How does a protein grip a pair of greasy helices bordered by an acidic loop? Nonpolar side chains call for a close fit, while any polar group that gives up its water needs a partner in return. That is the problem posed by this site on a DUF982 domain-containing protein from Rhizobiaceae, and our binder is a nanobody. Every structure and every effect on binding here is a computational prediction, with nothing measured.

The target: MSLNISDEFPAVRLLFGGAQRYKLVQTVADAAVVLVEDWPCDDGEEYINALVVCLSAYQHAVPARAAREALIRAADEVRIPHLSIVR

The starting nanobody: QVQLVESGGGVVQPGRSLRLSCAASGSLRGIIYVGWYRQAPGKQRELVASILSYGGDTNYADSVKGRFTISRDNSKNTMYLQMNSLKPEDTAVYYCYAERFLVLGGYVIGAEIYWGQGTQVTVSS

Backbone model:
């Protein structure tokens, strides 16, 4: 297993409240904050998985990008639109 | 704040069963794992069983596999530990716990553990 010491990943823009609010997510910390503070639910299989993966990425047991991908799955689960810019 | 209240402990004979309950209240956002620890006199607190706060993934201590079953009723924010085939070695205070992923001040990320008050289980003839 390779550990990624960077907490950064390619940005994801989450569009809350019918796109009335944007949250730019670029780090494992950003992902954890939106999952804890901004999420429309406190359950859901992908939501819980995203929390688990964020904790693992915070501990450098998995790459930061894994948290990004888990966040996207959680957003899809609750139908939060998201924009990703591959650069 | 997560508050946890255990119930269901008691004194039973070897080979009998008990069911522990843990009711959760307060702010439940960010909870990842819930479960049970136990502590016998003079010993360290040890994990008995855990389950993801949503979904079905479980983990059990080797000493209780096949005898104990953890379950959850999300409509009541309550979890249960069904303890079958109890042995004197299972005598301990059983603590409900919840592990919450916590962001503190937008900077600190980690897990915070909340404990119930404990319920005594005594297995003796």
């Amino acid at each position: 297993m390779s550990l990624n010491i960077s907490d950064e990943f390619p940005a994801v823009r989450l569009l809350f409240g019918g796109a009335q609010r944007y949250k730019l997510v670029q780090t494992v910390a950003d992902a954890a904050v939106v999952l804890v503070e901004d999420w429309p639910c406190d359950d859901g299989e992908e939501y819980i998985n995203a929390l688990v993966v964020c904790l693992s990425a915070y501990q450098h047991a998995v790459p930061a990008r894994a948290a990004r991908e888990a966040l996207i799955r959680a957003a899809d689960e609750v139908r939060i639109p998201h924009l990703s810019i591959v650069r | 704040q997560v508050q946890l209240v255990e119930s269901g402990g008691g004194v039973v004979q070897p080979g009998r069963s008990l069911r522990l309950s843990c009711a959760a209240s307060g702010s439940l956002r960010g909870i990842i794992y819930v479960g049970w620890y136990r502590q016998a006199p003079g010993k360290q607190r040890e994990l008995v069983a855990s389950i993801l706060s949503y979904g079905g993934d479980t983990n059990y201590a080797d000493s209780v596999k096949g005898r104990f079953t953890i379950s959850r009723d999300n409509s009541k924010n309550t979890m249960y530990l069904q303890m079958n085939s109890l042995k004197p070695e299972d005598t301990a205070v059983y603590y409900c716990y919840a592990e919450r992923f916590l962001v503190l001040g937008g900077y600190v990320i980690g897990a915070e553990i909340y404990w119930g008050q404990g319920t005594q289980v005594t297995v003796s003839s």

We number sequentially along each chain, without an antibody scheme. Edited residues are always the binder's, and the residues they touch are the target's. Each variant is built on the template, the best design so far, and compared with it.

We begin in CDR1 with L28F+R29A. Leu28 has no steady contact, while Arg29 hydrogen-bonds to the backbone of Val36, Trp39 and Cys41. The pair is flagged as probably looser than the template. No reliable pose emerges, plausibly because alanine cannot supply those bonds.

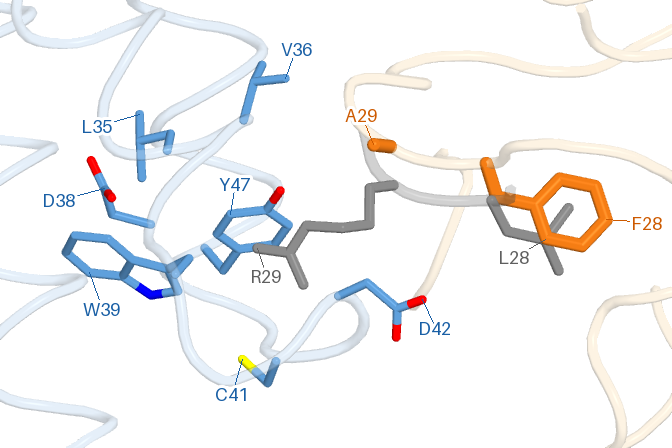
L28F+R29A near the target's Val36, Trp39 and Cys41, with old side chains gray, new ones orange and target residues blue. In every panel, a dashed line is a polar contact in that particular model; the text counts only contacts that most of the models share.

R29M+S53T replaces that arginine along with CDR2's Ser53, which grazes Ile48. With these installed, we expect a far inferior binder. Its placement is uncertain. Methionine has length but no hydrogen-bond donors in its side chain, which again suggests a role for arginine's polar tip.

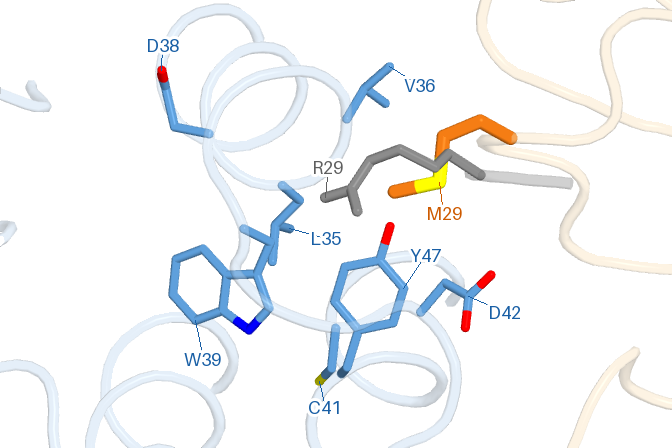
R29M beside the target's Val36, Trp39 and Cys41.

Over in CDR3, Y107G+I109L changes a tyrosine with no steady contact and an isoleucine that brushes Tyr58. Owing to these edits, the modelled complex strengthens, and this becomes the template. Leu109 rests against Ala32, Cys54 and Tyr58, while Gly107 skims Ala29 and Tyr58. Elsewhere, the binder's Arg29 reaches Asp42, its Ile32 replaces its Leu52 against Ile48, and its Tyr33 meets Val52. Perhaps the loop settles closer, though neither edit can take sole credit.

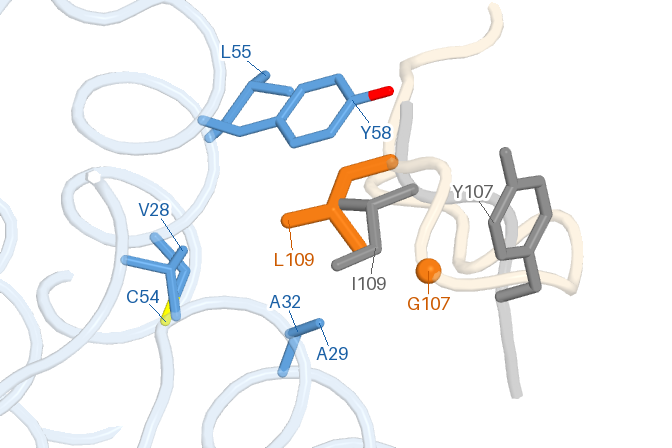
Y107G+I109L with the target's Ala29, Ala32, Cys54 and Tyr58.

Y33D+G107K puts charges in place of Tyr33, which lies on Val52, and the lightly touching Gly107. The binder bearing them is predicted to underperform badly. It finds no settled position; aspartate is probably a poor neighbour for valine, and lysine may crowd the loop.

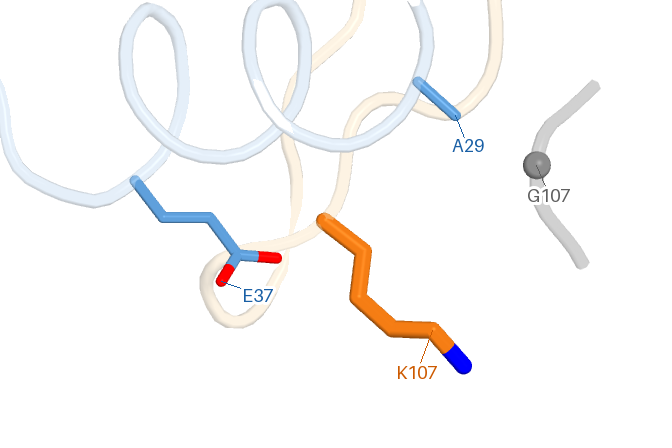
G107K laid onto the template's pose, near the target's Ala29 and Glu37.

Next comes Y54I+F101N. Tyr54 lies along Asp43, Gly44, Glu45 and Ile48, and Phe101 covers Ala32, Val36, Leu51, Cys54 and Leu55. This variant is flagged as probably much looser. The pose is unresolved, and a small amide seems ill suited to the greasy patch beneath the ring.

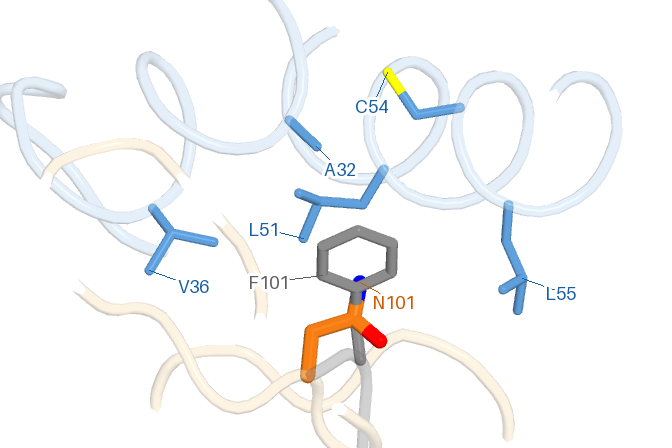
F101N laid onto the template's pose, among the target's Val36, Leu51 and Leu55.

Y54M+F101R gives those same aromatic positions long, flexible side chains. With both installed, the binder should prove far inferior. No dependable complex appears, perhaps because arginine would bury a charge among nonpolar residues.

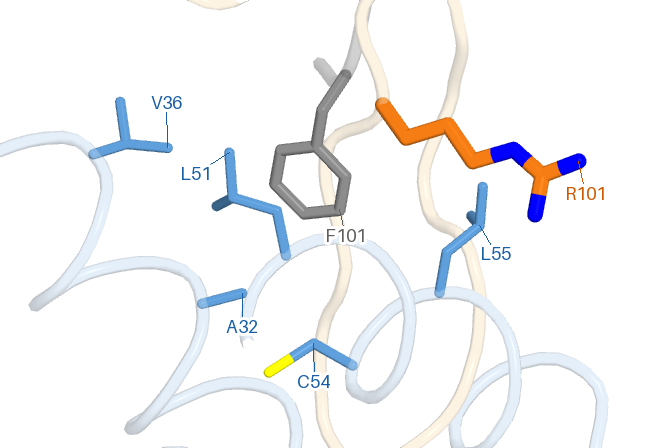
F101R laid onto the template's pose, facing the target's Val36, Leu51 and Leu55.

I31E+G55T moves to the rim, where Ile31 just reaches Ile48 and Gly55 just reaches Glu45. Owing to this pair, the predicted complex weakens sharply. Its geometry is uncertain, and such light contacts explain little, though glutamate may be unwelcome near an acidic loop.

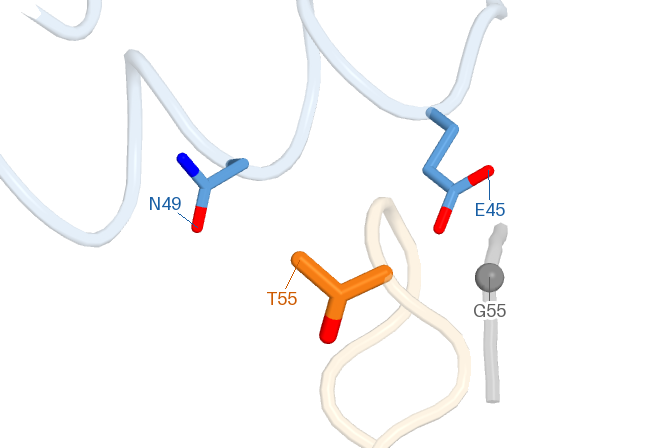
G55T laid onto the template's pose, near the target's Glu45 and Asn49.

G55L+L109D alters that rim glycine and the leucine seated on Ala32, Cys54 and Tyr58. The binder bearing them is expected to fall far behind the template. It has no trustworthy pose; stripping water from a carboxylate in that nonpolar seat would be costly.

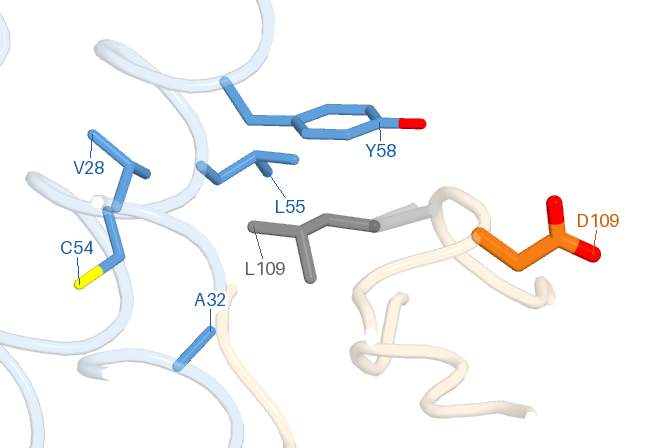
L109D with the target's Ala32, Cys54 and Tyr58.

V103L+L109I changes Val103, which touches Ala32 and Val36, and returns that same leucine to isoleucine. The pair is flagged as probably much tighter, and we carry it forward. Leu103 adds Val33, and Ile109 meets Val28, Ala32, Leu55 and Tyr58. Together they seem to fill the helical surface better, even though the binder's Arg29 loses its bond to Val36.

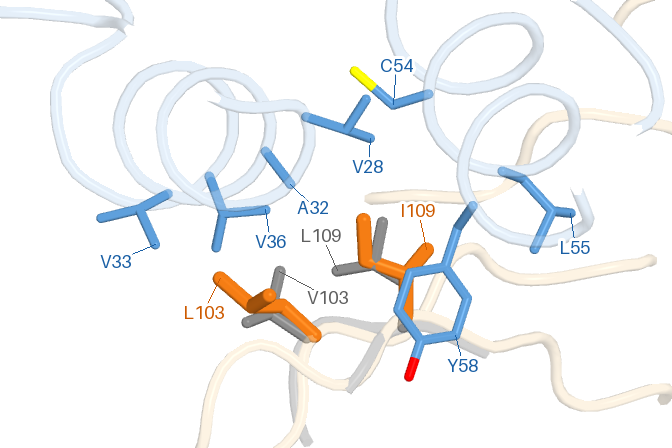
V103L+L109I against the target's Val28, Ala32, Val33, Val36, Leu55 and Tyr58.

F101M+G107Y swaps the ring over Leu51 and Leu55 for methionine and restores tyrosine where glycine skims Ala29. With these installed, we expect a far poorer binder. The model cannot place it firmly. Since the starting design docks with Tyr107, losing the flat, rigid phenylalanine is the likelier cause.

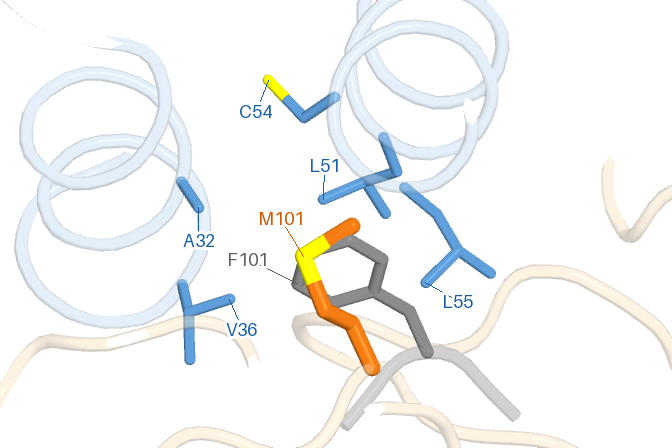
F101M amid the target's Val36, Leu51, Cys54 and Leu55.

In I32Y+Y54N, the old isoleucine contacts Ile48, Leu51 and Val52, and the old tyrosine lines the acidic loop. Owing to these edits, the computed complex weakens greatly. Tyr32 shifts to Val52 and Leu55, while Asn54 touches Ile48 and hydrogen-bonds to Glu45's backbone. The binder's Arg29 gains backbone bonds but loses a salt bridge to Asp42, and its Tyr33 and Ile109 leave Val52 and Val28, respectively. New hydrogen bonds apparently cannot repay the disturbed fit.

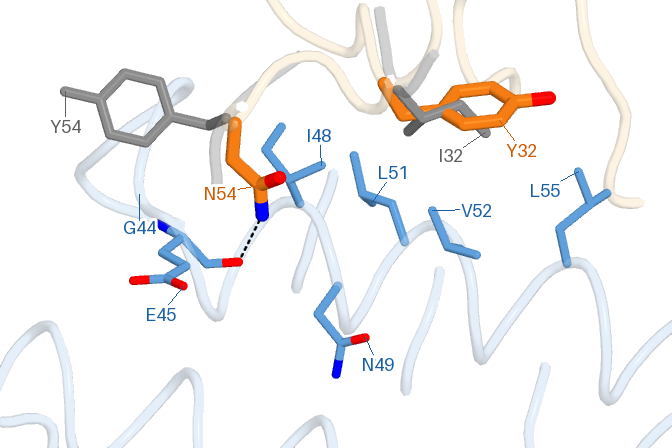
I32Y+Y54N with the target's Glu45, Ile48, Leu51, Val52 and Leu55.

S53A+L103I trims the serine grazing Ile48 and reshapes the leucine on Ala32, Val33 and Val36. The binder bearing them is predicted to underperform by a wide margin. Ala53 has no steady contact and Ile103 keeps the same partners, so the contacts hardly explain the drop.

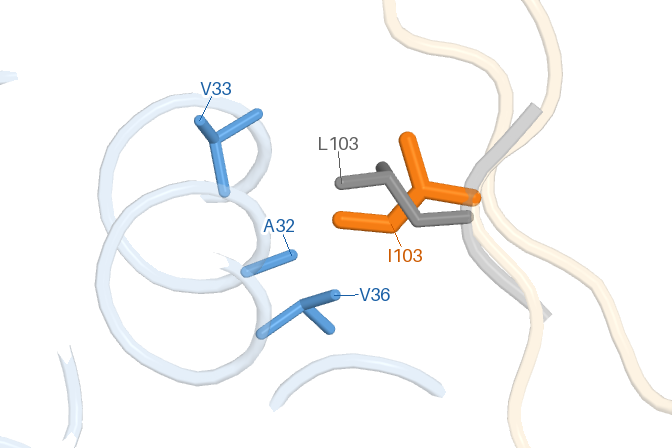
L103I beside the target's Ala32, Val33 and Val36.

G107F+I109A enlarges the glycine near Ala29 and shrinks the isoleucine spanning Val28, Ala32, Leu55 and Tyr58. We flag it as probably far looser. No clear binding mode emerges; alanine likely leaves a hollow that the nearby ring cannot fill.

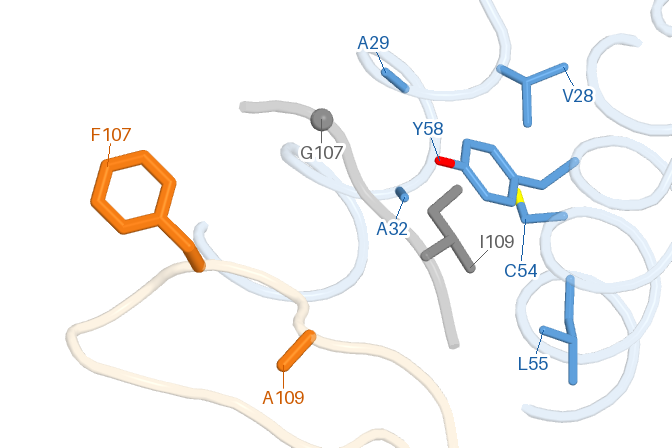
G107F+I109A laid onto the template's pose, near the target's Val28, Ala29, Leu55 and Tyr58.

I32L+G107K changes the branching of the residue on Ile48, Leu51 and Val52, and revisits lysine beside Ala29. With both installed, the binder is expected to be much inferior. Its pose is unreliable. Both variants containing Lys107 fare this way, so we cannot convict the leucine.

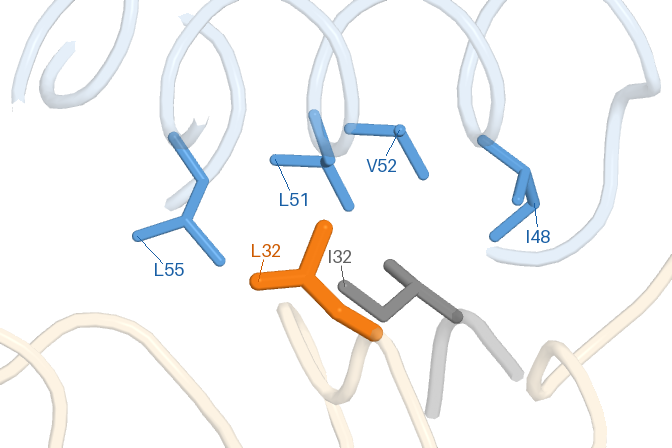
I32L against the target's Ile48, Leu51 and Val52.

G30H+Y54A adds a side chain where glycine has no steady contact, and cuts back the tyrosine along Asp43, Gly44, Glu45 and Ile48. Owing to this pair, the predicted complex strengthens, giving a new template. His30 nestles against Val36, Tyr47 and Leu51 and hydrogen-bonds to Tyr47. Ala54 keeps Glu45 and Ile48, and the binder's Arg29 regains its bond to Val36. A ring offering both surface and a polar partner plausibly helps, although the edits are not tested apart.

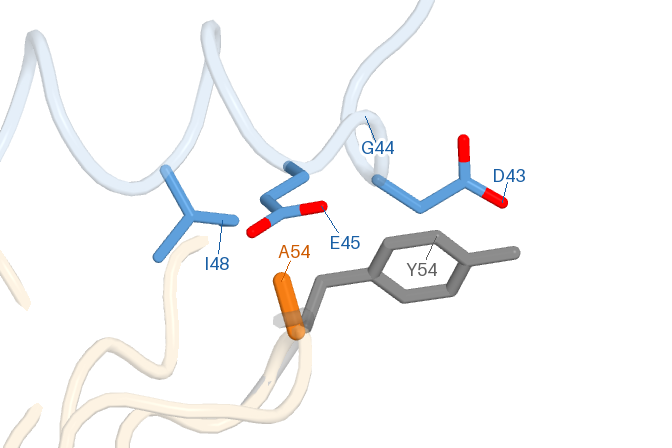
Y54A beside the target's Asp43, Gly44, Glu45 and Ile48.

S53P+L103F replaces the serine near Ile48 and the leucine on Ala32, Val33 and Val36. The binder bearing them should underperform severely. Its position is left in doubt; proline may distort CDR2, or phenylalanine may be too bulky against the helix.

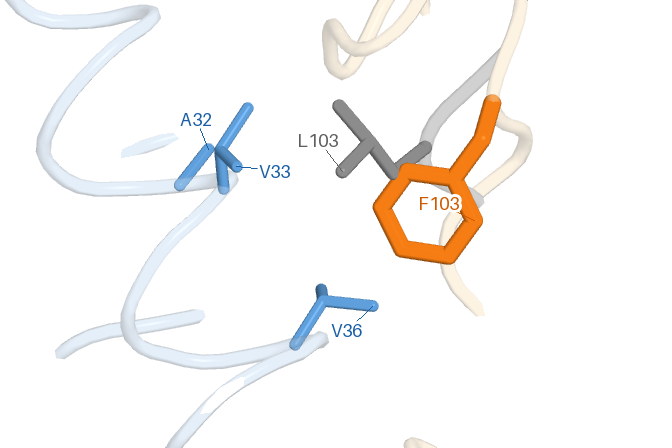
L103F with the target's Ala32, Val33 and Val36.

F101L+L103P alters that leucine and the phenylalanine covering Val36, Leu51, Cys54 and Leu55. It is flagged as probably much looser. Pro103 keeps its neighbours, but Leu101 reaches only Leu51 and Leu55. The binder's CDR1 also shifts, with His30 leaving Leu51, Ile32 leaving Ile48, and the bond to Val36 passing from Arg29 to His30. The central patch seems underfilled.

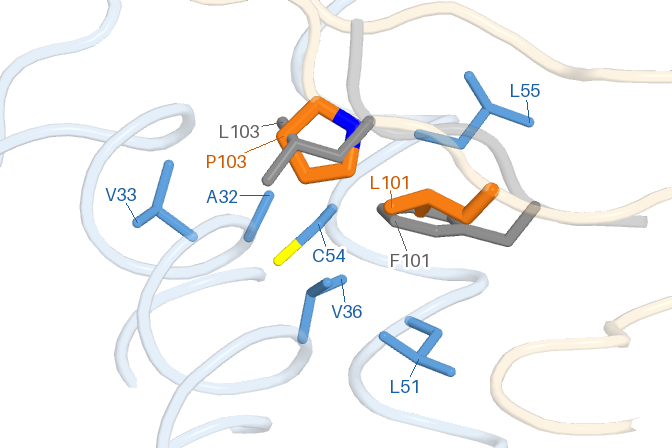
F101L+L103P facing the target's Ala32, Val36, Leu51, Cys54 and Leu55.

S53P+I109G edits the serine by Ile48 and the isoleucine touching Val28, Ala32, Cys54, Leu55 and Tyr58. With these installed, we predict a far inferior binder. Pro53 makes no lasting contact, and the binder's Arg29 lets go of Val36. The backbones of its Gly107 and Gly109 hydrogen-bond to Tyr58, apparently poor compensation for the lost nonpolar surface.

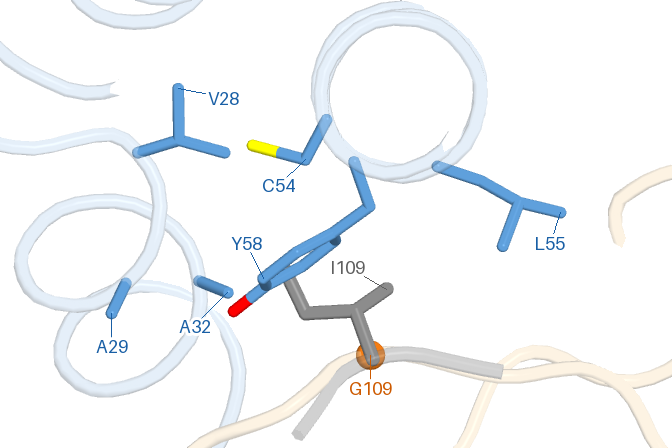
I109G with the target's Val28, Ala32, Leu55 and Tyr58.

A54P+G107D changes the alanine on Glu45 and Ile48 and the glycine skimming Ala29 and Tyr58. Owing to these edits, the modelled complex weakens markedly. No convincing pose remains; proline restricts the backbone and aspartate brings charge beside a greasy patch, and either could be responsible.

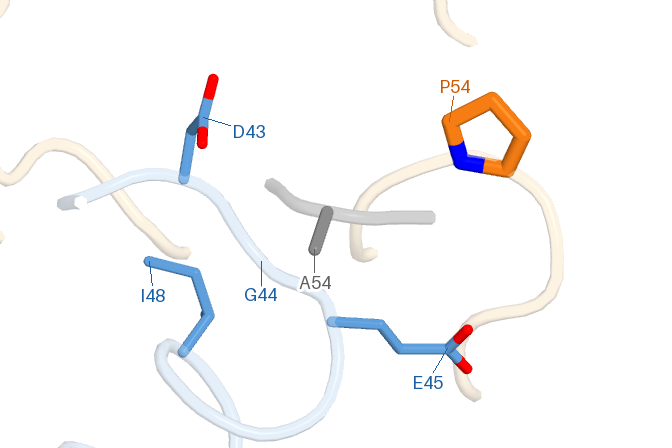
A54P laid onto the template's pose, near the target's Glu45 and Ile48.

The best design overall therefore carries G30H+Y54A+V103L+Y107G, with position 109 back at isoleucine. It is predicted to bind far better than the start, through a confidently modelled interface.

Its sequence: QVQLVESGGGVVQPGRSLRLSCAASGSLRHIIYVGWYRQAPGKQRELVASILSAGGDTNYADSVKGRFTISRDNSKNTMYLQMNSLKPEDTAVYYCYAERFLLLGGGVIGAEIYWGQGTQVTVSS

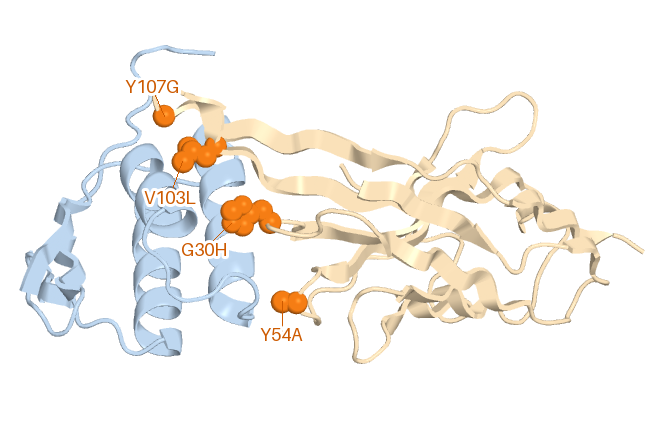
The whole final complex, with the target pale blue, the binder pale orange and side chains that differ from the start as orange spheres.

So what does this target want? The predictions favor a closely fitted nonpolar core from the binder: a broad ring at Phe101 over Leu51 and Leu55, Leu103 against Val33 and Val36, and Ile109 between Val28 and Tyr58, with the binder's Val108 also on Tyr58. In CDR1, they favor Ile32 and Tyr33 on the helix bearing Val52, Arg29 donating to the target's backbone beside Asp42, and His30 pairing with Tyr47. Small residues suit binder positions 54 and 107 in the combinations tried.

Because the edits come in pairs, individual blame remains an inference. Still, the predictions argue against charge on the greasy face, shrinking positions 101 or 109, removing Arg29, and placing proline in these loops. Even swaps between similar side chains deserve care, since shape appears to matter as much as greasiness.